# Residue replacements in a minibinder against an Erythrobacter flavin reductase-like protein

The target was a flavin reductase-like domain-containing protein from Erythrobacter.

Target sequence: MPSPGESPLPDAAPADPALTAEFRRLMSLFATGVCVVSAPSADHAENGGIMGMTVNSFVSVSLDPMLVCWSLQNASSQFSGWLETERFAISILAESQQAVARRYAARASSGLIESDFDWSENGLPVVKGALARIECRHWASHPAGDHTMILGEVTAMDAPEASDNAAPLGFFRGRFCRVGE

Starting binder sequence: GIEELVQRVLNGEMDWDEIEAVADEVEEMIRETKRKMKKSDGEEYDALYKRYKELLVMGSQVHDEQHGNMP

Predicted structure:
Amino acid sequence: MPSPGESPLPDAAPADPALTAEFRRLMSLFATGVCVVSAPSADHAENGGIMGMTVNSFVSVSLDPMLVCWSLQNASSQFSGWLETERFAISILAESQQAVARRYAARASSGLIESDFDWSENGLPVVKGALARIECRHWASHPAGDHTMILGEVTAMDAPEASDNAAPLGFFRGRFCRVGE
Amino acid sequence: GIEELVQRVLNGEMDWDEIEAVADEVEEMIRETKRKMKKSDGEEYDALYKRYKELLVMGSQVHDEQHGNMP
Repeated sequence: MPSPGESPLPDAAPADPALTAEFRRLMSLFATGVCVVSAPSADHAENGGIMGMTVNSFVSVSLDPMLVCWSLQNASSQFSGWLETERFAISILAESQQAVARRYAARASSGLIESDFDWSENGLPVVKGALARIECRHWASHPAGDHTMILGEVTAMDAPEASDNAAPLGFFRGRFCRVGE
Repeated sequence: GIEELVQRVLNGEMDWDEIEAVADEVEEMIRETKRKMKKSDGEEYDALYKRYKELLVMGSQVHDEQHGNMP
């Protein structure tokens, strides 16, 4: 009997939901910042032509080229939109922006509010008042289990002066939180 | 019970703060069940472990309703 892929290990039944829930609970002890990923979308004219999503999976990846990464659920209703877009922006949120974070984190969001965003000079939606904004060209996508890792090559970045004294929005133990000193 | 509250969350019948309250209750129940497991053995442990797993799944489901765009 031939080994599938020369015996793929682990020999996976679907993941035990309780075990993956426990994994998520443990991973929630790794505090993160919070970002909104946003891009123009022709399919969202009723939302001012913007798609947006709150994530906490943002990481820097490379300095040369300057790359960042975030993870997209394959089951997301916006999945194809994110894979098809050639450019997107990432807004790093301030503590005062929990309402914005909530709006784009929920599976059944109440709808994108166009007034949350400015349009950058390069035509990307960015969250008003964010600590920093990072504009990206799509670099690569890599399937990773039930998510897809999306790498972006940084093409523009800015941290407005107003953010100098702002505290970041955190995510810890499944909750938005303040990051204190 | 808690199963009914979780089902109402999953049906979209709760606002953000209400969902957080359910998440808190599930989390407390998870911690309490784990504590009881430490004091148990045999069939009592097995029953508590089954309940512990059910509560973990409920917590994850509630999380997905609030934060479904986050891993």

All structures and effects were computed rather than measured, with each effect obtained by comparing how the predicted interfaces were rated.

## Round 1: Ser60Asp

Ser60Asp, in the binder's third helix, was predicted to leave binding essentially unchanged. The serine had rested against target Ala21 and hydrogen-bonded to target Arg24. Aspartate kept the Ala21 contact and formed a salt bridge with Arg24, apparently exchanging one adequate polar interaction for another. The starting design remained the template, meaning the best design so far and the basis for the next replacement.

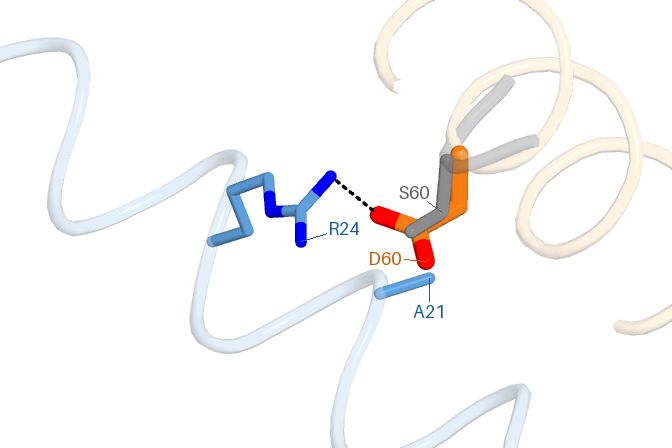
Ser60Asp beside target Ala21 and Arg24, with the old side chain in gray, the new one in orange and target residues in blue. These views use one predicted model apiece and draw its polar contacts as dashes; the text follows the consensus of the predictions, so the two can differ.

## Round 2: Trp16Tyr

In the second helix, Trp16Tyr was predicted to be tolerated without benefit. Tryptophan had lain against target Arg102 and Phe176, whereas the smaller tyrosine ring held only Arg102. Binder His67 also lost its hydrogen bond to the backbone of target Gly174. These losses seemed to cost little, and the template was left as it was.

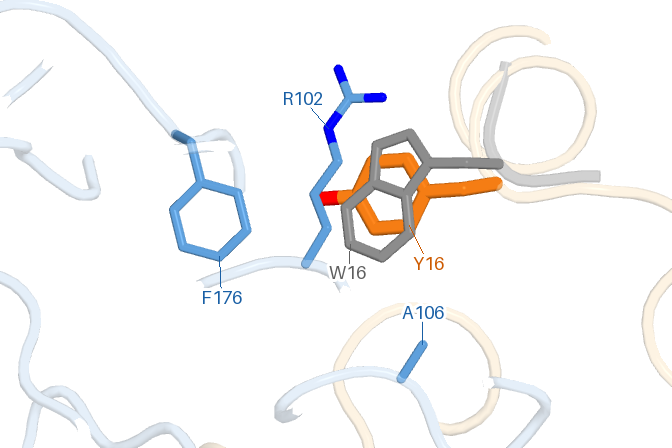
Trp16Tyr with target Arg102, Ala106 and Phe176.

## Round 3: Leu10Ile

The prediction for Leu10Ile was neutral, and it was not kept. Neither side chain at this first-helix position made lasting contact with the target. New contacts appeared elsewhere, including a salt bridge from binder Asp64 to target Arg107, but brought no evident advantage.

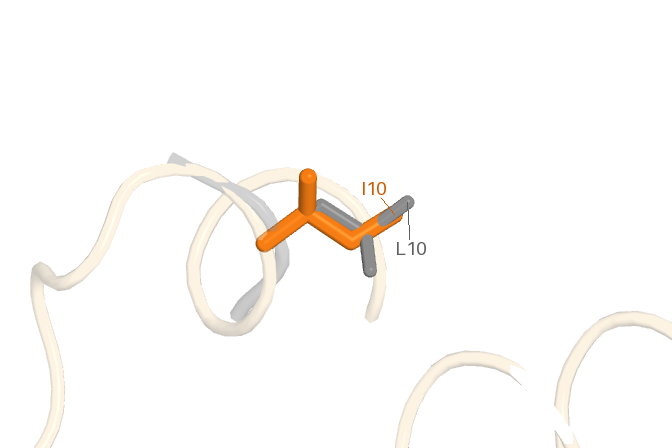
Leu10Ile, with no target residue near enough to be drawn.

## Round 4: Pro71Leu

Pro71Leu, at the binder's C terminus, was predicted to boost binding. Proline had only grazed the target. Leucine settled against target Ser57 and His147, and its backbone hydrogen-bonded to target Asn56. Removing the proline ring frees the backbone, which may have let the tail seat an aliphatic side chain on this surface.

Nearby, target Arg107 lost its salt bridge with binder Glu65 and engaged binder Gly68 and Asn69. This design became the template.

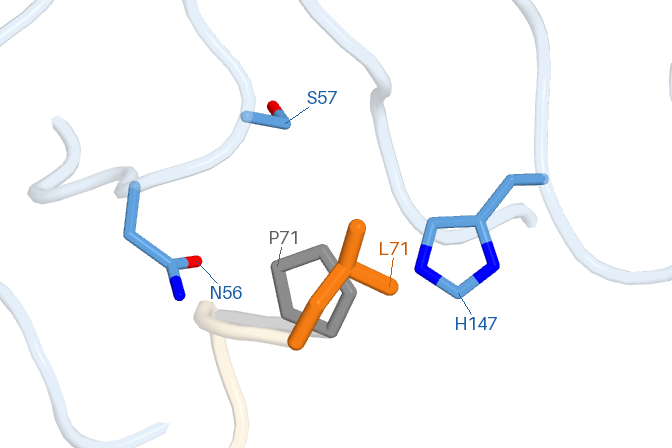
Pro71Leu with target Asn56, Ser57 and His147.

## Round 5: Trp16Tyr

Repeated on the new template, Trp16Tyr again made no appreciable difference to predicted binding. This time tyrosine reached both target Arg102 and Phe176, suggesting that either aromatic ring could cover the patch. The tail lost the hydrogen bond from binder His67 to target Gly174, along with its new contacts with target Arg107. Tryptophan was retained.

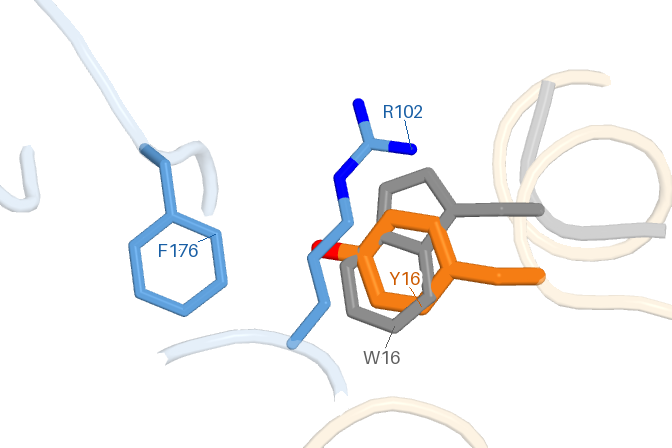
Trp16Tyr with target Arg102 and Phe176.

## Round 6: Val57Met + Asp64Leu + Asn69Phe

Val57Met + Asp64Leu + Asn69Phe was predicted to diminish binding sharply and was discarded. In the third helix, Met57 touched target Pro17 but no longer Ala18, and Leu64 could not sustain the salt bridge with target Arg24.

In the tail, Asn69 had lain against target Met53 and hydrogen-bonded to the target backbone at Tyr104, Ala105 and Ala106. Phenylalanine, which is bulkier and has no side-chain amide, lost those interactions and leaned on target Gln73 and Arg107. This was a plausible source of the damage, although the replacements were not tested separately.

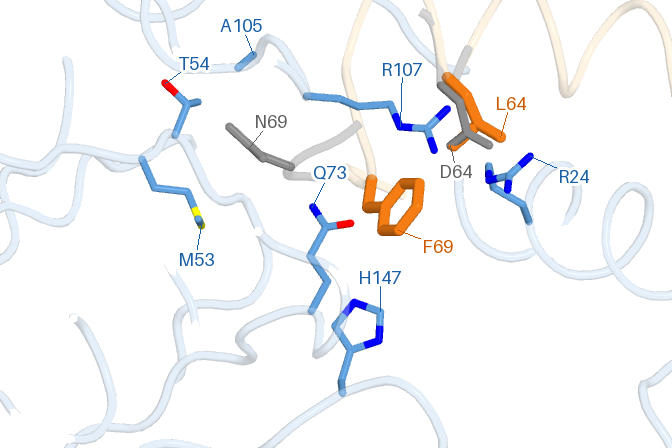
Asn69Phe and Asp64Leu among target residues including Arg24, Met53, Gln73, Ala105 and Arg107.

## Round 7: Lys53Arg + Leu56Ala + Asp64Glu

The third-helix combination Lys53Arg + Leu56Ala + Asp64Glu was predicted to be damaging. Arg53 added a salt bridge with target Asp16, and Glu64 preserved the one with target Arg24. However, the short Ala56 touched target Ala18 instead of Glu22, while binder Val57 parted from Ala18 and binder His63 from target Phe171. Poorer packing may have outweighed the added charge pairing, but no single replacement could be blamed. The template stood.

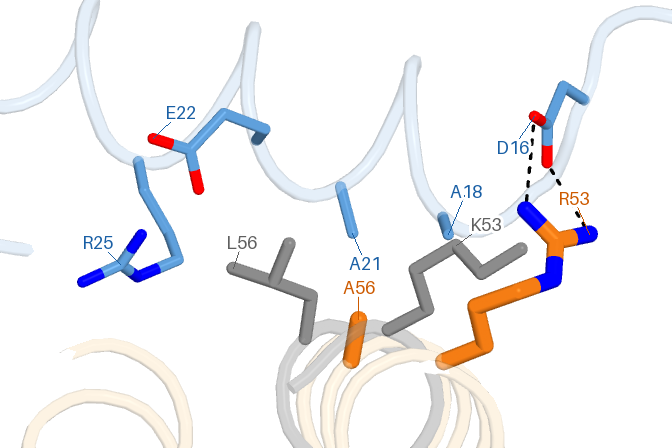
Leu56Ala and Lys53Arg with target Asp16, Ala18, Ala21, Glu22 and Arg25.

## Round 8: Lys53Val

Lys53Val was predicted to diminish binding and was not adopted. Valine touched target Ala18 as lysine had, but farther along the helix binder Val57 lost target Pro17 and Ala18, and binder Ser60 lost target Ala21. A short, beta-branched residue suits a helix less well than lysine, and it may have altered how the binder and target helices met.

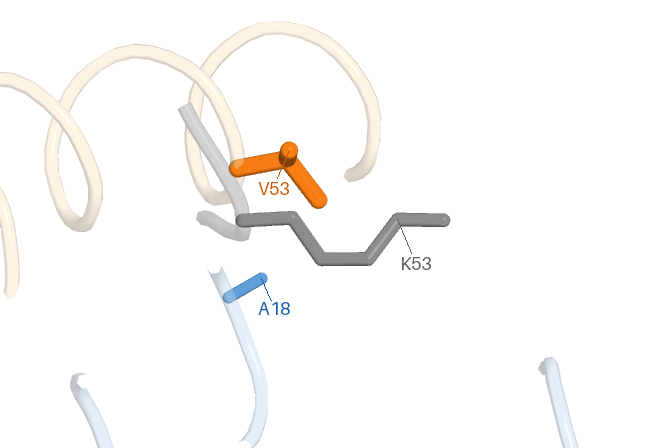
Lys53Val with target Ala18.

## Round 9: Asp64Gln

Predicted binding held steady with Asp64Gln, so the template did not change. The neutral amide gave up the salt bridge with target Arg24 and merely brushed target Gln73 and Arg107. Binder Ser60 also lost a hydrogen bond to Arg24. The charge at position 64 therefore seemed dispensable, and its removal alone was unlikely to explain round 6.

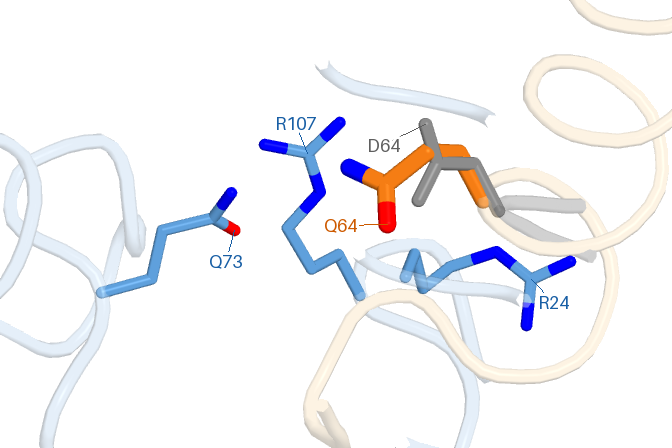
Asp64Gln with target Arg24, Gln73 and Arg107.

## Round 10: Glu65Leu

Glu65Leu, near the end of the third helix, was predicted to be tolerated but offered no gain. In this template the glutamate made only glancing contact with target Ala106, as did leucine, which probably explained the indifference to such different chemistry. Glutamate stayed.

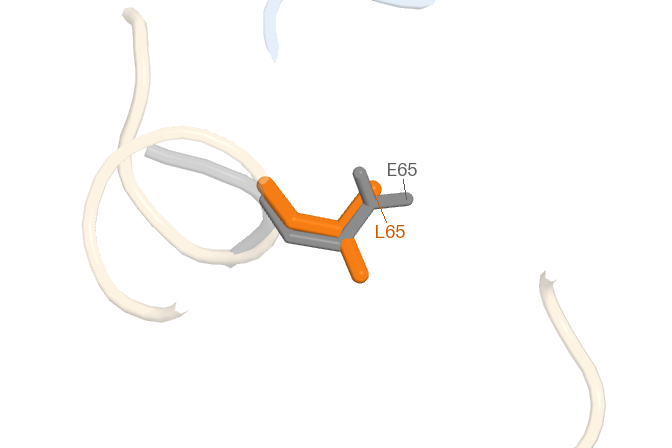
Glu65Leu, with no target residue close enough to be shown.

## Round 11: Arg31His + Met70Phe + Leu71Val

Together, Arg31His + Met70Phe + Leu71Val had no net predicted effect and were not carried forward. His31 removed a second-helix positive charge from the vicinity of target Arg25 and Arg173. Phe70 occupied much the same largely hydrophobic site as methionine, against target Thr54, Val55, Asn56, Phe171 and Phe176. The shorter Val71 lost leucine's contacts, and its backbone bonded to target Arg24 instead. Gains and losses may have cancelled.

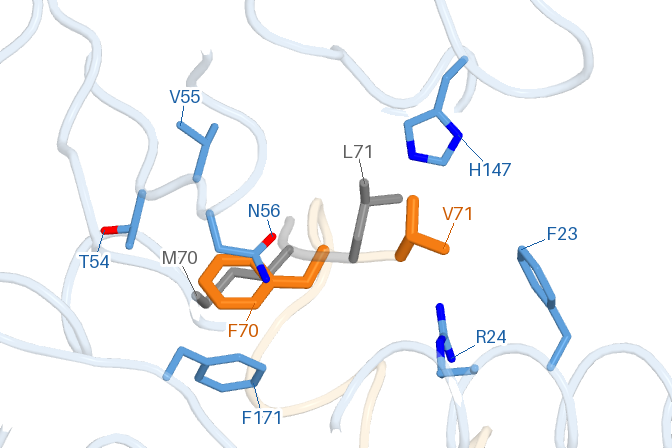
Met70Phe and Leu71Val among target residues including Arg24, Val55, Asn56, His147 and Phe171.

## Round 12: Leu71Ile

Leu71Ile was predicted to be neutral. Isoleucine preserved the backbone hydrogen bond to target Asn56 and the contact with target His147, though not that with Ser57. The terminal position appeared to accept either aliphatic isomer, and leucine remained in the template.

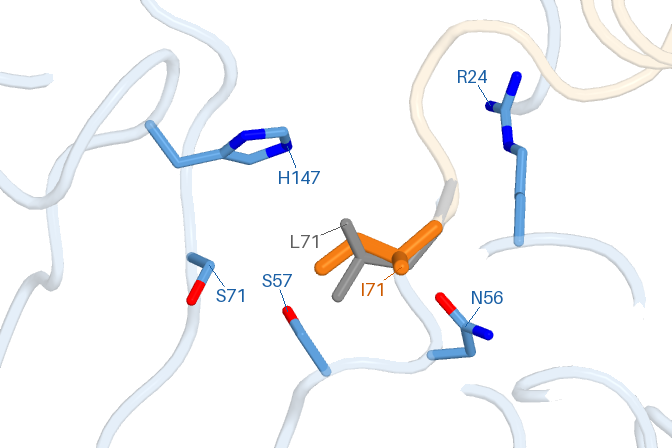
Leu71Ile near target Asn56, Ser57 and His147.

## Round 13: Gly68Gln

The tail replacement Gly68Gln was predicted neither to boost nor to diminish binding. The added side chain lay along target Ala106 and Arg107 and hydrogen-bonded to the latter's backbone. Meanwhile, binder Asn69 lost its bonds to target Tyr104 and Ala105 and gained one to target Ser71. The tail seemed to have rearranged its contacts without improving them, and glycine was kept.

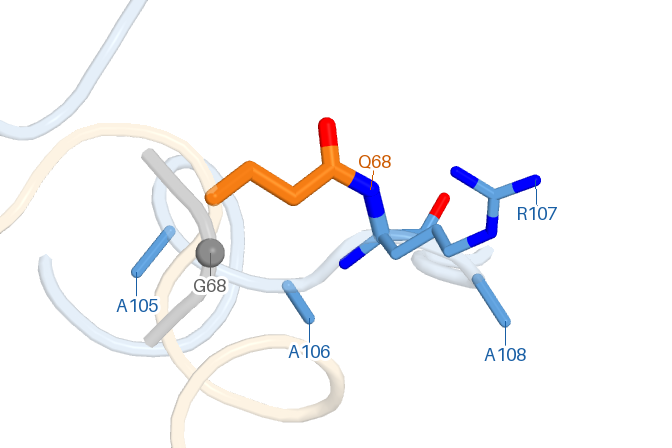
Gly68Gln with target Ala105, Ala106, Arg107 and Ala108.

## Round 14: Ser60Met

Ser60Met was predicted to be tolerated, with no advantage over the template, which was retained. Methionine lay against target Thr20 and Ala21 but lacked serine's hydrogen bonds to target Arg24, which bonded to binder His63 instead. The wider nonpolar contact and the new partner for Arg24 may have made up the difference.

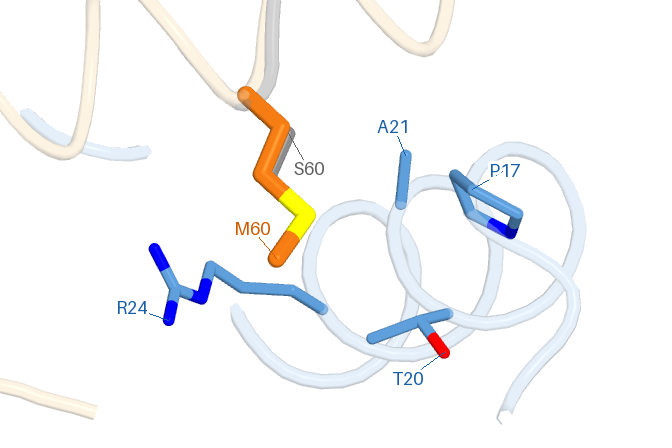
Ser60Met with target Pro17, Thr20, Ala21 and Arg24.

## Round 15: His63Arg

His63Arg, in the third helix, was predicted to be advantageous. Histidine had rested on target Arg24 and Phe171, whereas the longer arginine hydrogen-bonded to the backbone of target Arg173 and Gly174. A guanidinium group is a good donor to backbone carbonyls, which may explain why a positive residue suited this arginine-rich surface.

Binder Trp16 and His67 also gained contact with target Ala105, although His67 left target Phe176. Arg63 joined Leu71 in the template.

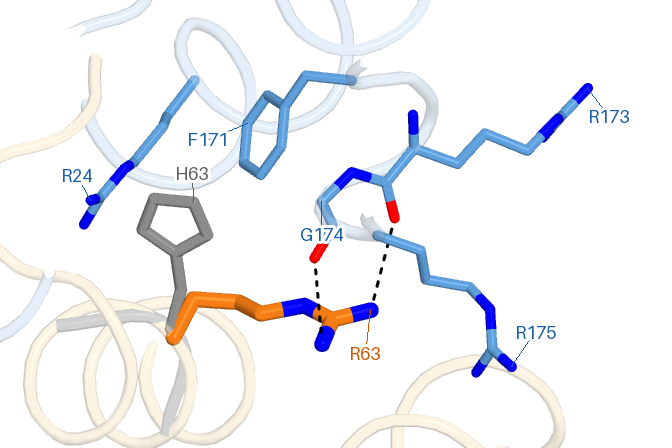
His63Arg with target Arg24, Phe171, Arg173, Gly174 and Arg175.

## Round 16: Ile30Trp + Ser60Glu + Leu71Gln

Binding was predicted to diminish with Ile30Trp + Ser60Glu + Leu71Gln, and the set was dropped. Trp30, in the second helix, still touched target Arg25, and Glu60 formed a salt bridge with target Arg24. The polar Gln71 kept the backbone bond to target Asn56 but lost His147.

Elsewhere, binder Glu27 lost its salt bridge with target Arg25, and binder Tyr52 and Leu56 separated from target Glu22. The bulky tryptophan may have disturbed these helix contacts, but its effect was not isolated.

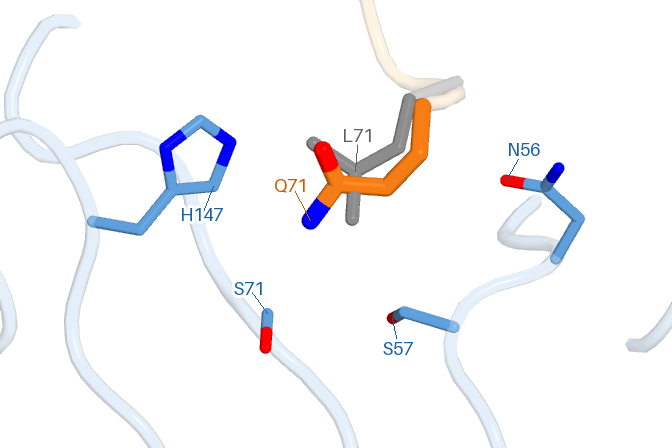
Leu71Gln with target Asn56, Ser57, Ser71 and His147.

## Round 17: Ser60Asp

On the template containing Arg63, Ser60Asp was again predicted to be neutral and was not adopted. Serine now touched only target Ala21, and aspartate added a salt bridge with target Arg24. That gain may have been offset as binder Trp16, Glu20 and Asn69 lost packing against target Ala105, Arg175 and Arg107, respectively.

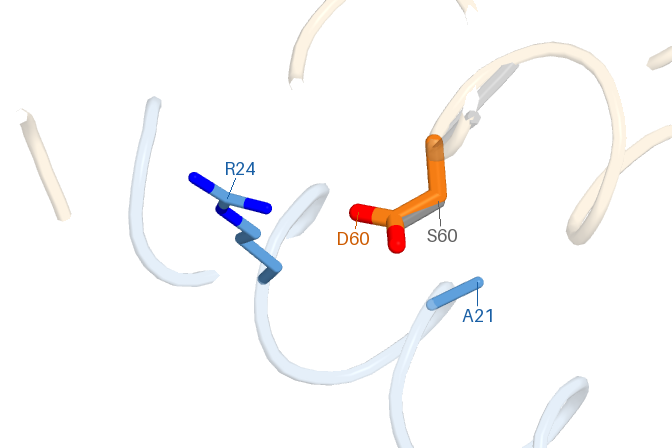
Ser60Asp with target Ala21 and Arg24.

## Round 18: Trp16Tyr + Ile19Met + Ser60Asp

Trp16Tyr + Ile19Met + Ser60Asp was predicted to boost binding and became the template. Tyr16 held target Arg102 and Phe176 but not Ala105, and Asp60 paired with target Arg24. Binder His67 regained target Phe176 while losing its bond to Gly174. Met19, in the second helix, had no persistent target contact, like the isoleucine before it.

The contacts did not readily explain the gain. Trp16Tyr and Ser60Asp had each been neutral alone, and Ile19Met was never tested singly, so the benefit could be assigned only to the combination.

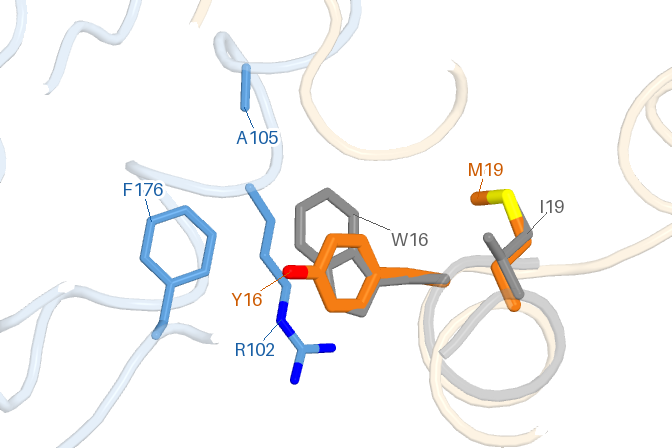
Trp16Tyr and Ile19Met with target Arg102, Ala105 and Phe176.

## Trp16Tyr + Ile19Met + Ser60Asp + His63Arg + Pro71Leu

The best design overall carried the replacements from rounds 4, 15 and 18. It was predicted to bind far better than the starting design, and its interface was modelled with confidence.

Final binder sequence: GIEELVQRVLNGEMDYDEMEAVADEVEEMIRETKRKMKKSDGEEYDALYKRYKELLVMGDQVRDEQHGNML

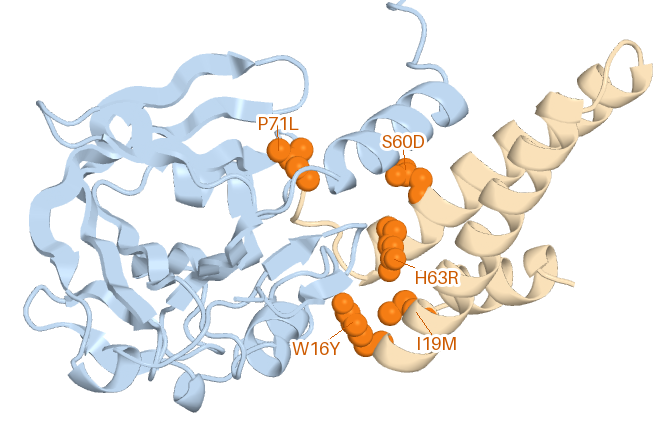
The whole final complex, with the target in pale blue, the binder in pale orange and side chains that differ from the start as orange spheres.

The predictions favored a binder that met the target's arginines with acidic helices and laid its tail along exposed backbone and hydrophobic side chains. Binder Asp17 paired with target Arg102, Glu20 and Asp24 with target Arg175, Glu27 with target Arg25, and Asp60 and Asp64 with target Arg24. Individual salt bridges were not always decisive, since adding one at position 60 or removing one at 64 changed little.

The clearest predicted gains came from arginine at binder position 63, donating hydrogen bonds to the target backbone, and from leucine in place of proline at 71, where isoleucine served about as well. The favored designs also had an aromatic ring at 16, a large hydrophobic residue at 70 against target Phe171 and Phe176, and a hydrogen-bonding asparagine at 69. Binder Lys53, Leu56 and Val57 supplied packing along the target helix from Pro17 to Glu22.

The predictions disfavored valine at binder position 53. With less certainty, because each was tested only in combination, they also argued against a bulky aromatic at 69 or 30, a shortened side chain at 56 and a polar one at 71.